Minibinder variants against Streptomyces immunity protein 26

Target, immunity protein 26 from Streptomyces (possibly one domain of it): MLRKYGNGDVFSIPVTDEKKSIAQVVEKLRGNVLLAVFSELLDVDDSRDVESFELDQPIFLLETMDLRIKDGIWSALGNREVSRNIVPPEYKVWVEPPGEYRIQDIRGNVGVAISAQRASEMKLQKSFSPAVVEAALRGFHGFGPWRPAFDELTF

Starting minibinder, 83 residues: MLNEKEKKEFVKELKEVIEEFKKQGGEFDVDKFSPEFKKKVDRFFVLLLKGDDNEEFMGMPQEEAQIIIPLHDAHLEMLKREQ

The predicted pose of the binder on its target:
């Protein structure tokens, strides 16, 4: 059964067999989502209401595929307005002609040119599998290693 | 985690997935999958999941993600039909 979802929807994410965390869809992007992930670490049987969670200060902000949302492994908890503190990221994209980096938003819109120095500090637009999100949560909470690539999930 | 042989296999299988996507006009139709391609799809997702542990394959360009998402939908449909 493929579950439907939308902006502001909050999900639990399995971290270990005994622990889960929470995340929120910031923006739905045709099967991809901009996902905010929070520091909450809950027992898997925690049944707290979605209104009880702090959703203003995510630890990760990333694009991921909606695979675990659609199959229900990431369980829906409800909907909350997305915090104004959560600002969608900007990415760099290489454009030829003329052969320069430009800003690209989460929807693929290409904007102004940026210097090579500015571009060296910016990320390319990528999508991470839900399994990578789960692994990064384990690393964050000390259940697994923190891998350097997980830095890319942070903003 | 992918070993060196599996990394080469993954890159090859990804290219084949991309070519099939183009061949089918920017979508995947399970009714058009050959038996050979169905096996490749099964194998592809095994490699994709293992590749999540390799730094060089962690995260994919957005254009590739736009192909993998509908492939996963088709893969779920394939598995449903086999029950």
């Amino acid at each position: 059964m493929l579950r439907k979802y939308g902006n502001g929807d909050v999900f639990s994410i399995p971290v270990t067999d005994e622990k889960k965390s929470i995340a929120q869809v910031v923006e739905k992007l045709r099967g991809n989502v901009l996902l905010a992930v929070f520091s909450e670490l809950l027992d898997v049987d925690d049944s707290r209401d979605v209104e009880s969670f702090e959703l203003d200060q995510p630890i990760f902000l990333l694009e991921t595929m909606d695979l675990r949302i659609k199959d229900g492994i990431w369980s829906a908890l409800g909907n909350r307005e997305v915090s104004r503190n959560i600002v969608p990221p900007e990415y760099k994209v290489w454009v030829e002609p003329p052969g320069e980096y430009r800003i690209q938003d989460i929807r693929g819109n290409v904007g102004v040119a940026i210097s090579a120095q500015r571009a060296s500090e910016m990320k390319l637009q990528k999508s991470f599998s839900p399994a990578v999100v789960e692994a990064a949560l384990r690393g964050f909470h000390g259940f697994g290693p923190w891998r350097p690539a997980f830095d890319e999930l942070t903003f | 985690m992918l070993n060196e042989k599996e990394k080469k296999e993954f890159v090859k299988e990804l290219k084949e997935v991309i070519e099939e996507f183009k061949k089918q006009g920017g979508e995947f139709d399970v009714d058009k999958f050959s038996p050979e391609f169905k096996k490749k799809v099964d194998r592809f997702f095994v490699l994709l999941l293992k590749g999540d542990d390799n730094e060089e394959f962690m995260g994919m360009p957005q254009e590739e993600a736009q192909i993998i998402i509908p492939l996963h939908d088709a893969h779920l449909e394939m598995l449903k039909r086999e029950q």

The site on the target combined nonpolar side chains, including Met65, Leu67, Val132 and Phe150, with a loop around Ser127 and Ser129 and basic residues such as Lys70 and Arg147. The binder met it with its second helix, its third helix and the loop between them.

All structures and effects described here came from computation, and none was measured in an experiment. Each variant carried one mutation in the binder and was ranked against its parent, the best design up to that point.

1. Aspartate 52 to glutamate lengthened an acid in the second helix that hydrogen-bonded to target Ser129 and rested against Val132. The variant's predicted affinity stayed about level with the parent's. Glu52 kept the hydrogen bond and lay against Ser129 instead of Val132, apparently an even trade. The starting design remained the parent.

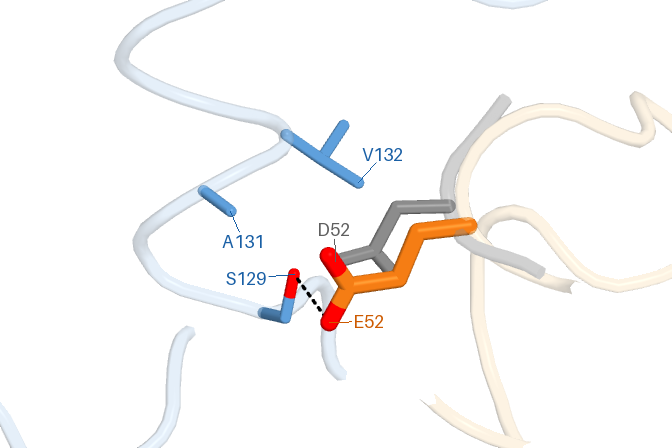
Aspartate 52 to glutamate, with the old side chain in gray, the new one in orange and target Ser129, Ala131 and Val132 in blue. In every panel, a dashed line is a polar contact in that particular model; some don't hold up in repeat predictions, and the text doesn't count them.

2. Aspartate 53 to glutamate changed a loop residue that held target Arg147 through a salt bridge and a backbone hydrogen bond. This variant was predicted to bind far better. Glu53 lay against target Val132, and new contacts joined binder Met1, Leu48 and Leu49 to target Arg147, Ser129 and Arg68, respectively. Binder Asp52 lost its contacts with target Ser129 and Val132, and binder Glu55 its hydrogen bond to target Ala149. The longer side chain may have let the loop and second helix settle more favorably. The variant became the parent.

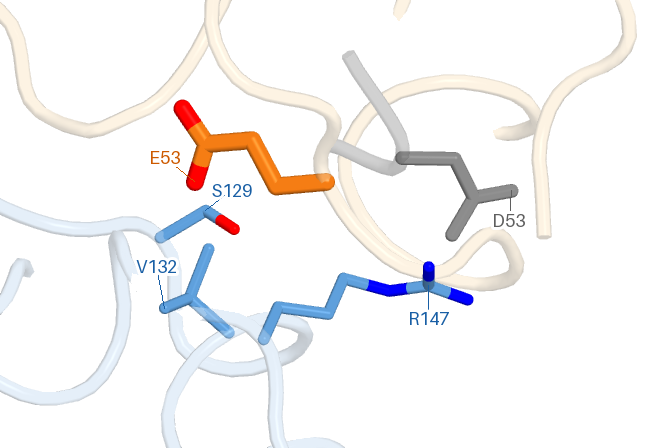
Aspartate 53 to glutamate, with target Ser129, Val132 and Arg147.

3. Glutamine 62 to serine shortened a third-helix residue that leaned on target Gln125. Given this mutation, the binder was expected to bind far worse. Ser62 still touched Gln125, but binder Met1, Met58 and Met60 lost their respective contacts with target Arg147, Phe128 and Met65. Glutamine may have helped support the neighboring binder loop, and it was kept.

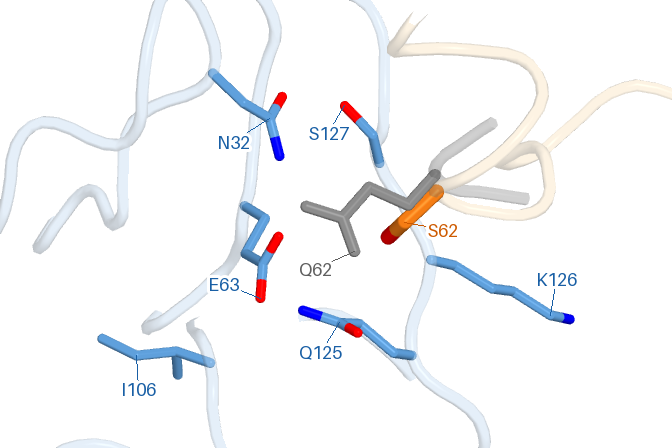
Glutamine 62 to serine, with target Asn32, Glu63, Gln125 and Ser127.

4. Glutamate 53 to lysine reversed the charge of the loop residue lying against target Val132. Introduced into the binder, it gave a severely compromised computed affinity. Lys53 only grazed target Arg68 and Ala131, and the binder shifted. Binder Asp52 gained polar contacts with target Arg68, Ser129 and Ala131, while binder Met1, Leu48 and Leu49 lost those acquired in variant 2. A positive charge probably suited this arginine-rich surface poorly. Glu53 stayed.

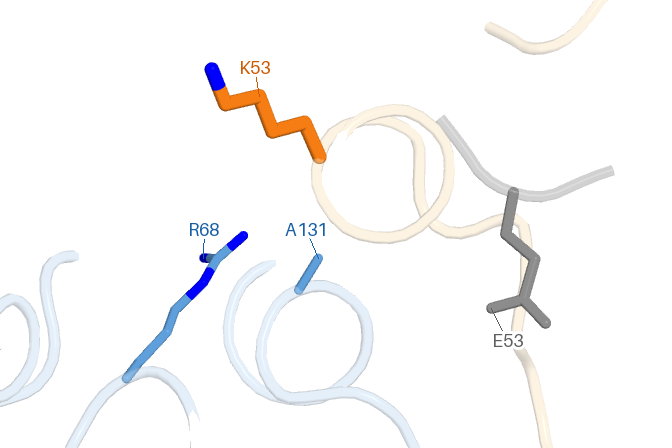
Glutamate 53 to lysine, with the parent laid onto the new pose beside target Arg68 and Ala131.

5. Leucine 49 to alanine trimmed a second-helix side chain that touched target Arg68 and Pro130. Relative to the parent, this made a much poorer predicted binder. Ala49 had no steady contact with the target, and binder Met1, Leu48 and Asp52 lost packing. New links from binder Asp52 to target Ser129 and from binder Glu55 to target Arg147 did not compensate. Alanine was probably too short to brace this helix against the target, and Leu49 was retained.

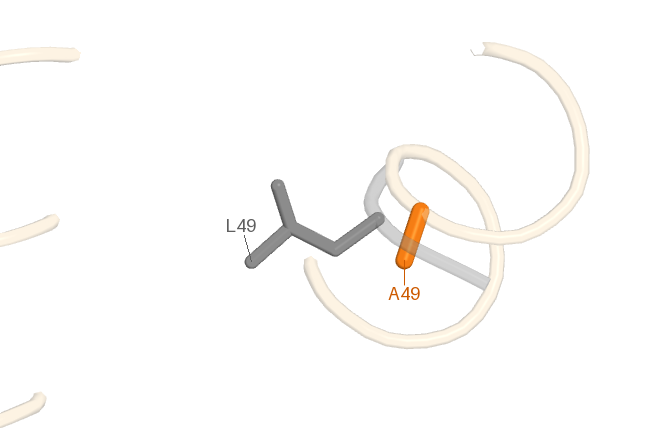
Leucine 49 to alanine, with the parent laid onto the new pose and no target residue near enough to be drawn.

6. Leucine 48 to tryptophan enlarged a second-helix residue that sat against target Ser129. In the model, the variant seemed to bind far less strongly than the parent. It could not be placed reliably on the target, so its contacts offered no explanation. The indole ring may have been too bulky for the space. The parent was unchanged.

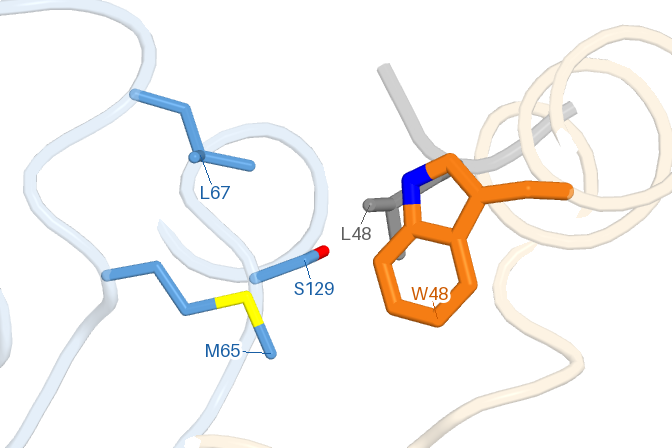
Leucine 48 to tryptophan, with target Met65, Leu67 and Ser129.

7. Leucine 76 to phenylalanine put an aromatic ring where the third helix met target Leu2. The variant's predicted affinity sank far below the parent's. No dependable binding arrangement emerged. Both side chains are nonpolar, so the size or rigidity of the ring was a plausible cause. Leu76 was kept.

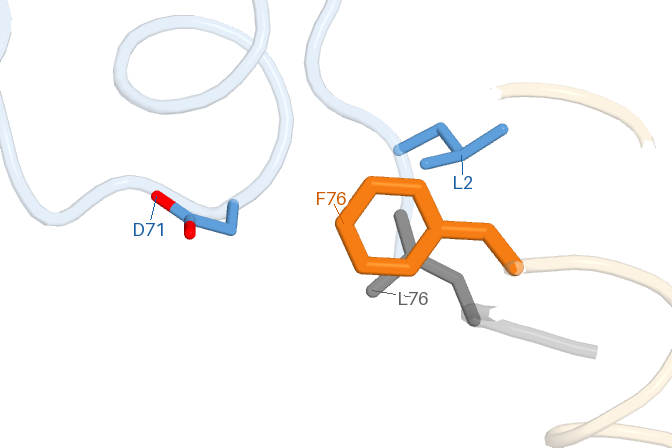
Leucine 76 to phenylalanine, with target Leu2 and Asp71.

8. Leucine 49 to lysine placed a charge at the second-helix position that contacted target Arg68 and Pro130. The prediction for this variant was much weaker binding. Its position on the target was uncertain. Leucine can lie along the hydrocarbon part of an arginine without repelling it, whereas lysine would presumably have brought like charges together. The mutation was dropped.

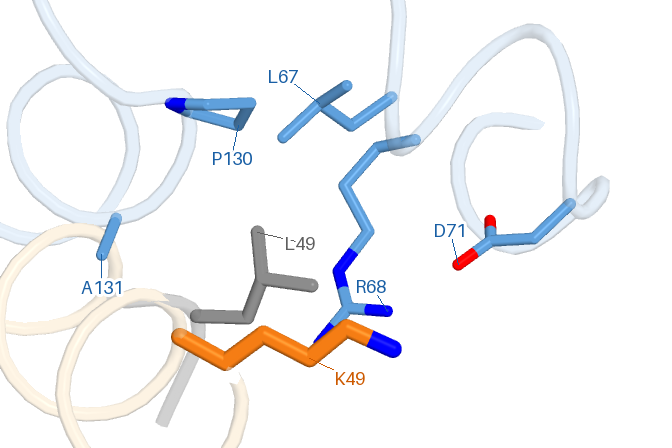
Leucine 49 to lysine, with the variant laid onto the parent's pose beside target Leu67, Arg68, Asp71, Pro130 and Ala131.

9. Methionine 60 to phenylalanine altered a loop residue that touched target Met65 and Ser127 and shared a backbone-to-backbone hydrogen bond with the latter. With this mutation, the binder was expected to bind better. Phe60 preserved the hydrogen bond and the Met65 contact, though it no longer packed against Ser127. The ring may have offered Met65 a firmer nonpolar surface than flexible methionine had. This variant, carrying Glu53 and Phe60, became the parent.

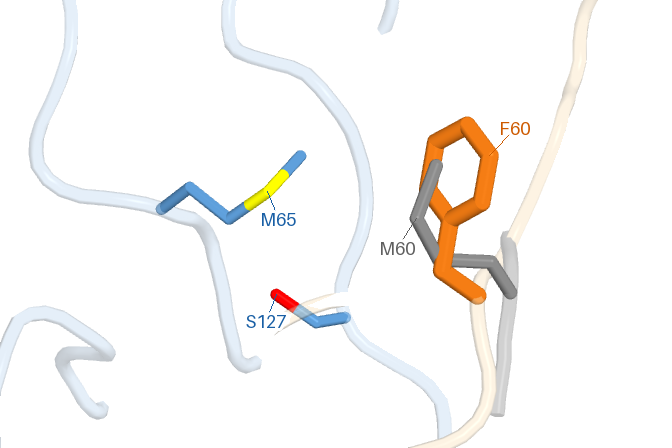
Methionine 60 to phenylalanine, with target Met65 and Ser127.

10. Glutamine 66 to methionine replaced a third-helix amide that hydrogen-bonded to the backbone of target Arg30. The mutation left the modelled affinity greatly reduced. Met66 only brushed Arg30. Binder Asp52 also lost its contact with target Ala135 and its salt bridge to Arg138, and binder Gln62 lost a hydrogen bond to target Glu63. A methionine side chain cannot replace the amide's hydrogen bond, which had probably helped position the helix. Gln66 stayed.

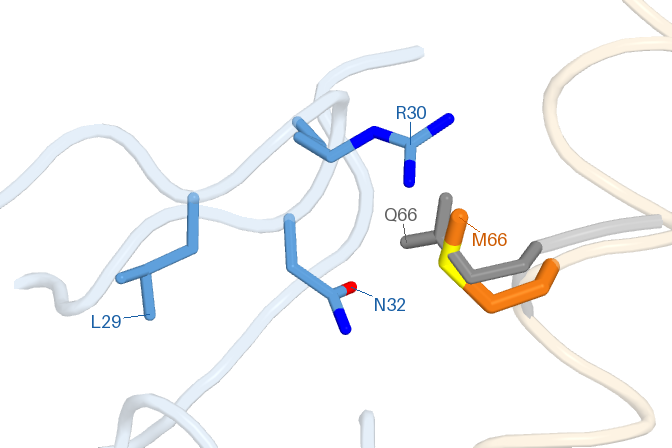
Glutamine 66 to methionine, with target Leu29, Arg30 and Asn32.

11. Isoleucine 69 to proline changed a third-helix residue nestled against target Gly31, Asn32 and Met65. Compared with the parent, the variant was a poorer binder by prediction. Pro69 kept Gly31 and Met65 but lost Asn32, and the binder moved. Its Leu49 left target Arg68, its Asp52 traded target Ala135 and Arg138 for Ser129, and its Glu55 reached target Ala135 and Arg147. Proline lacks a backbone amide hydrogen and likely distorted the helix. Ile69 was retained.

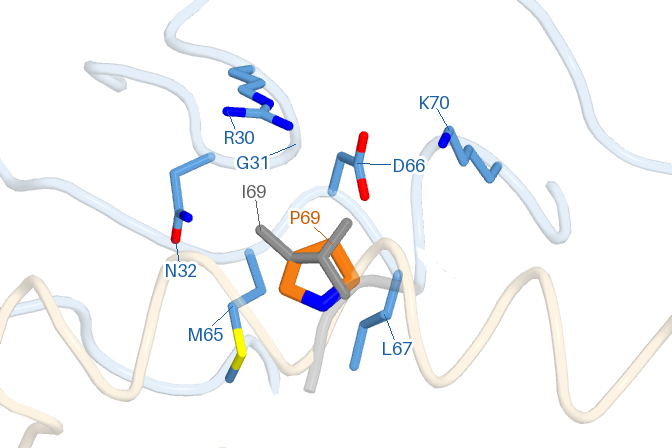
Isoleucine 69 to proline, with target Gly31, Asn32, Met65 and Leu67.

12. Phenylalanine 60 to tryptophan enlarged the loop residue that rested on target Met65 and bonded through its backbone to Ser127. The computation suggested far weaker binding than the parent's. The variant had no trustworthy placement on the target. A space that accepted methionine and favored phenylalanine may have been too small for a double ring. Phe60 was kept.

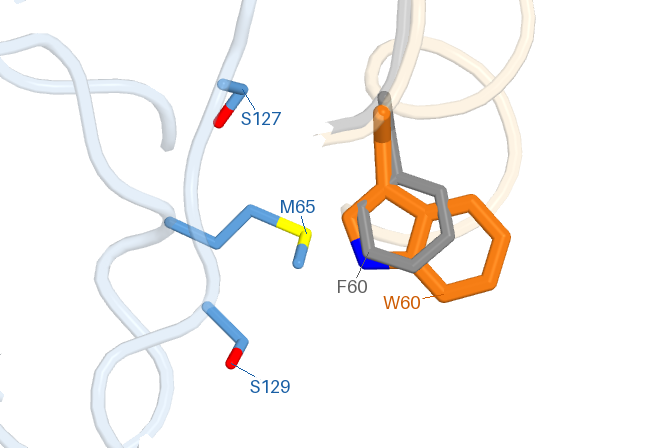
Phenylalanine 60 to tryptophan, with target Met65, Ser127 and Ser129.

13. Aspartate 52 to valine replaced a second-helix acid that, in this parent, touched target Ala131 and Ala135 and formed a salt bridge with Arg138. The variant's computed affinity fell far below the parent's. Val52 contacted target Ala131, Val132 and Ala135 without the salt bridge, while binder Ala65 lost touch with target Met65. Valine branches next to the backbone and may have sat awkwardly in the helix or against the target. The parent was unchanged.

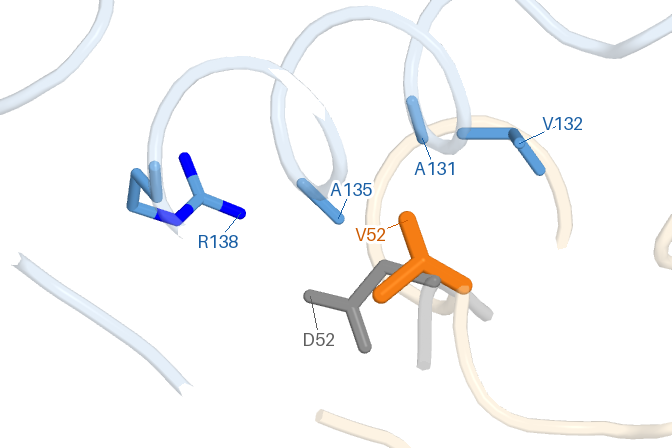
Aspartate 52 to valine, with target Ala131, Val132, Ala135 and Arg138.

14. Leucine 49 to isoleucine moved the branch point of the second-helix side chain lying against target Arg68. This variant was modelled as binding far worse. Ile49 made no lasting target contact, and the binder shifted. Its Asp52 exchanged target Ala135 and Arg138 for Ser129, and its Gln62 lost the hydrogen bond to target Glu63. Together with the alanine and lysine variants, this suggested that leucine's shape mattered as well as its nonpolar character. Leu49 stayed.

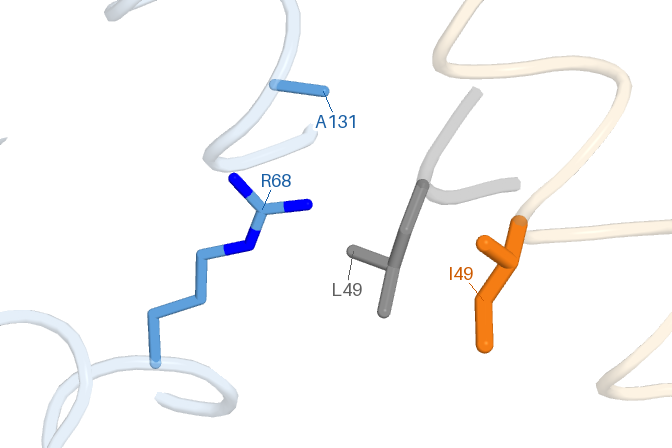
Leucine 49 to isoleucine, with target Arg68 and Ala131.

15. Glycine 59 to serine added a side chain at a loop position that only skimmed target Lys126, Ser127 and Phe128. Given serine there, the binder was expected to bind much more weakly. No reliable complex was obtained. Glycine tolerates backbone angles and tight spaces that other residues do not, and the loop may have needed this to pair with the target backbone. Gly59 was retained.

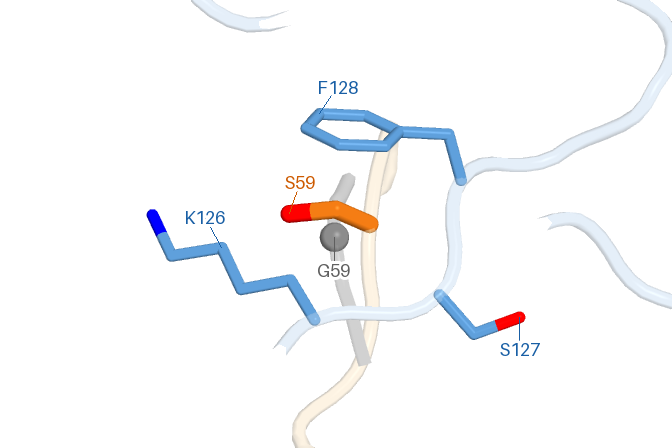
Glycine 59 to serine, with target Lys126, Ser127 and Phe128.

16. Isoleucine 68 to valine removed one carbon from a third-helix side chain that touched target Met65. Once introduced, the mutation sharply lowered the predicted affinity. The binding arrangement was uncertain. Looser packing around Met65 was a possible cause, but the contacts did not explain so large an effect. The mutation was dropped.

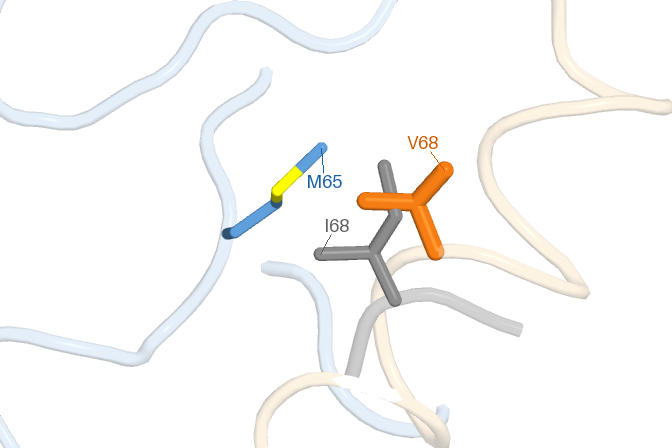
Isoleucine 68 to valine, with target Met65.

17. Aspartate 52 to alanine removed the second-helix acid that lay against target Ala131 and Ala135 and paired with Arg138. Relative to the parent, this made a far better predicted binder. Ala52 sat against target Ala131 and Val132. Binder Leu49, Glu53 and Glu55 gained contacts with target Ala131, Ala135 and Ala149, respectively, although binder Gln62 lost its hydrogen bond to target Glu63. A small, helix-favoring residue probably allowed a closer fit than either acid or branched valine, outweighing the lost salt bridge. The mutation was kept.

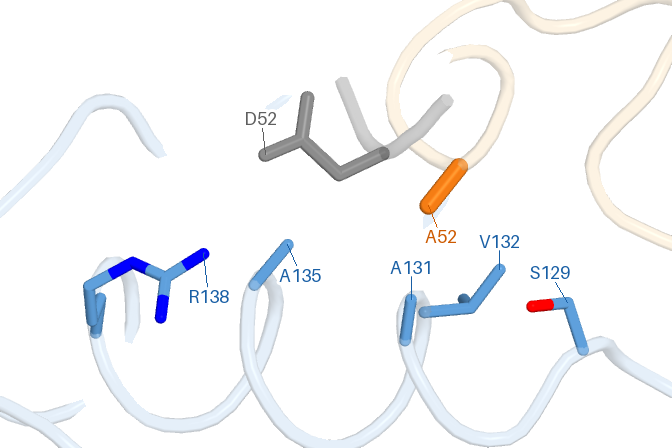
Aspartate 52 to alanine, with target Ser129, Ala131, Val132, Ala135 and Arg138.

Variant 17 ranked best overall, combining aspartate 52 to alanine, aspartate 53 to glutamate and methionine 60 to phenylalanine. It was predicted to bind far better than the starting design, and its interface was modelled with confidence.

Final sequence: MLNEKEKKEFVKELKEVIEEFKKQGGEFDVDKFSPEFKKKVDRFFVLLLKGAENEEFMGFPQEEAQIIIPLHDAHLEMLKREQ

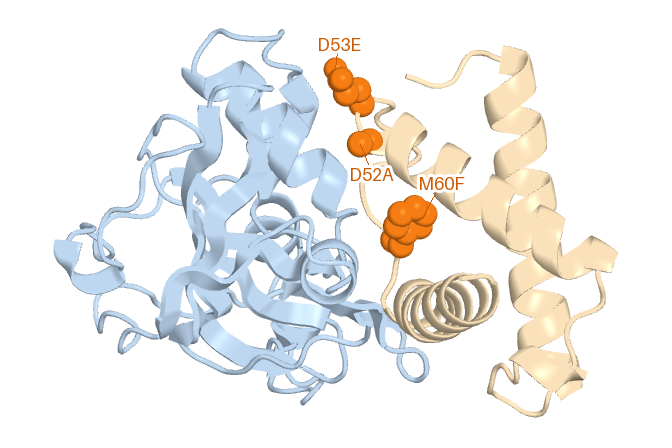
The whole final complex, with the target in pale blue, the binder in pale orange and the side chains that differ from the start as orange spheres.

Against this target, the predictions favored closely fitted nonpolar side chains around a loop that paired with the target backbone. In that loop, binder Met58 covered target Phe128, Val132, Ala149 and Phe150, and binder Phe60 met target Met65. Their backbones hydrogen-bonded to target Ser129 and Ser127, and glycine was favored between them. Nearby, the preferred binder residues were leucine at 49 against target Arg68, a small alanine at 52 against target Ala131 and Val132, and glutamate at 53, which formed a salt bridge with target Arg147 in the final model.

Along the third helix, binder Ala65, Ile68 and Ile69 gathered around target Met65, and binder Leu76 met target Leu2, Lys70 and Asp71. Glutamine was preferred to the one alternative tried at each of binder positions 62 and 66. Binder His72 touched target Leu67 and binder Asp73 paired with target Lys70, though these two, like Met58 and Ala65, were never varied.

The predictions argued against positive charge at binder positions 49 and 53, tryptophan at 48 and 60, phenylalanine at 76 and proline at 69. They also disfavored shortening the side chains at 49, 62 and 68, and branching next to the backbone at 49 and 52. At these positions, matching the size and shape of the available space appeared to matter more than adding nonpolar bulk or preserving every salt bridge.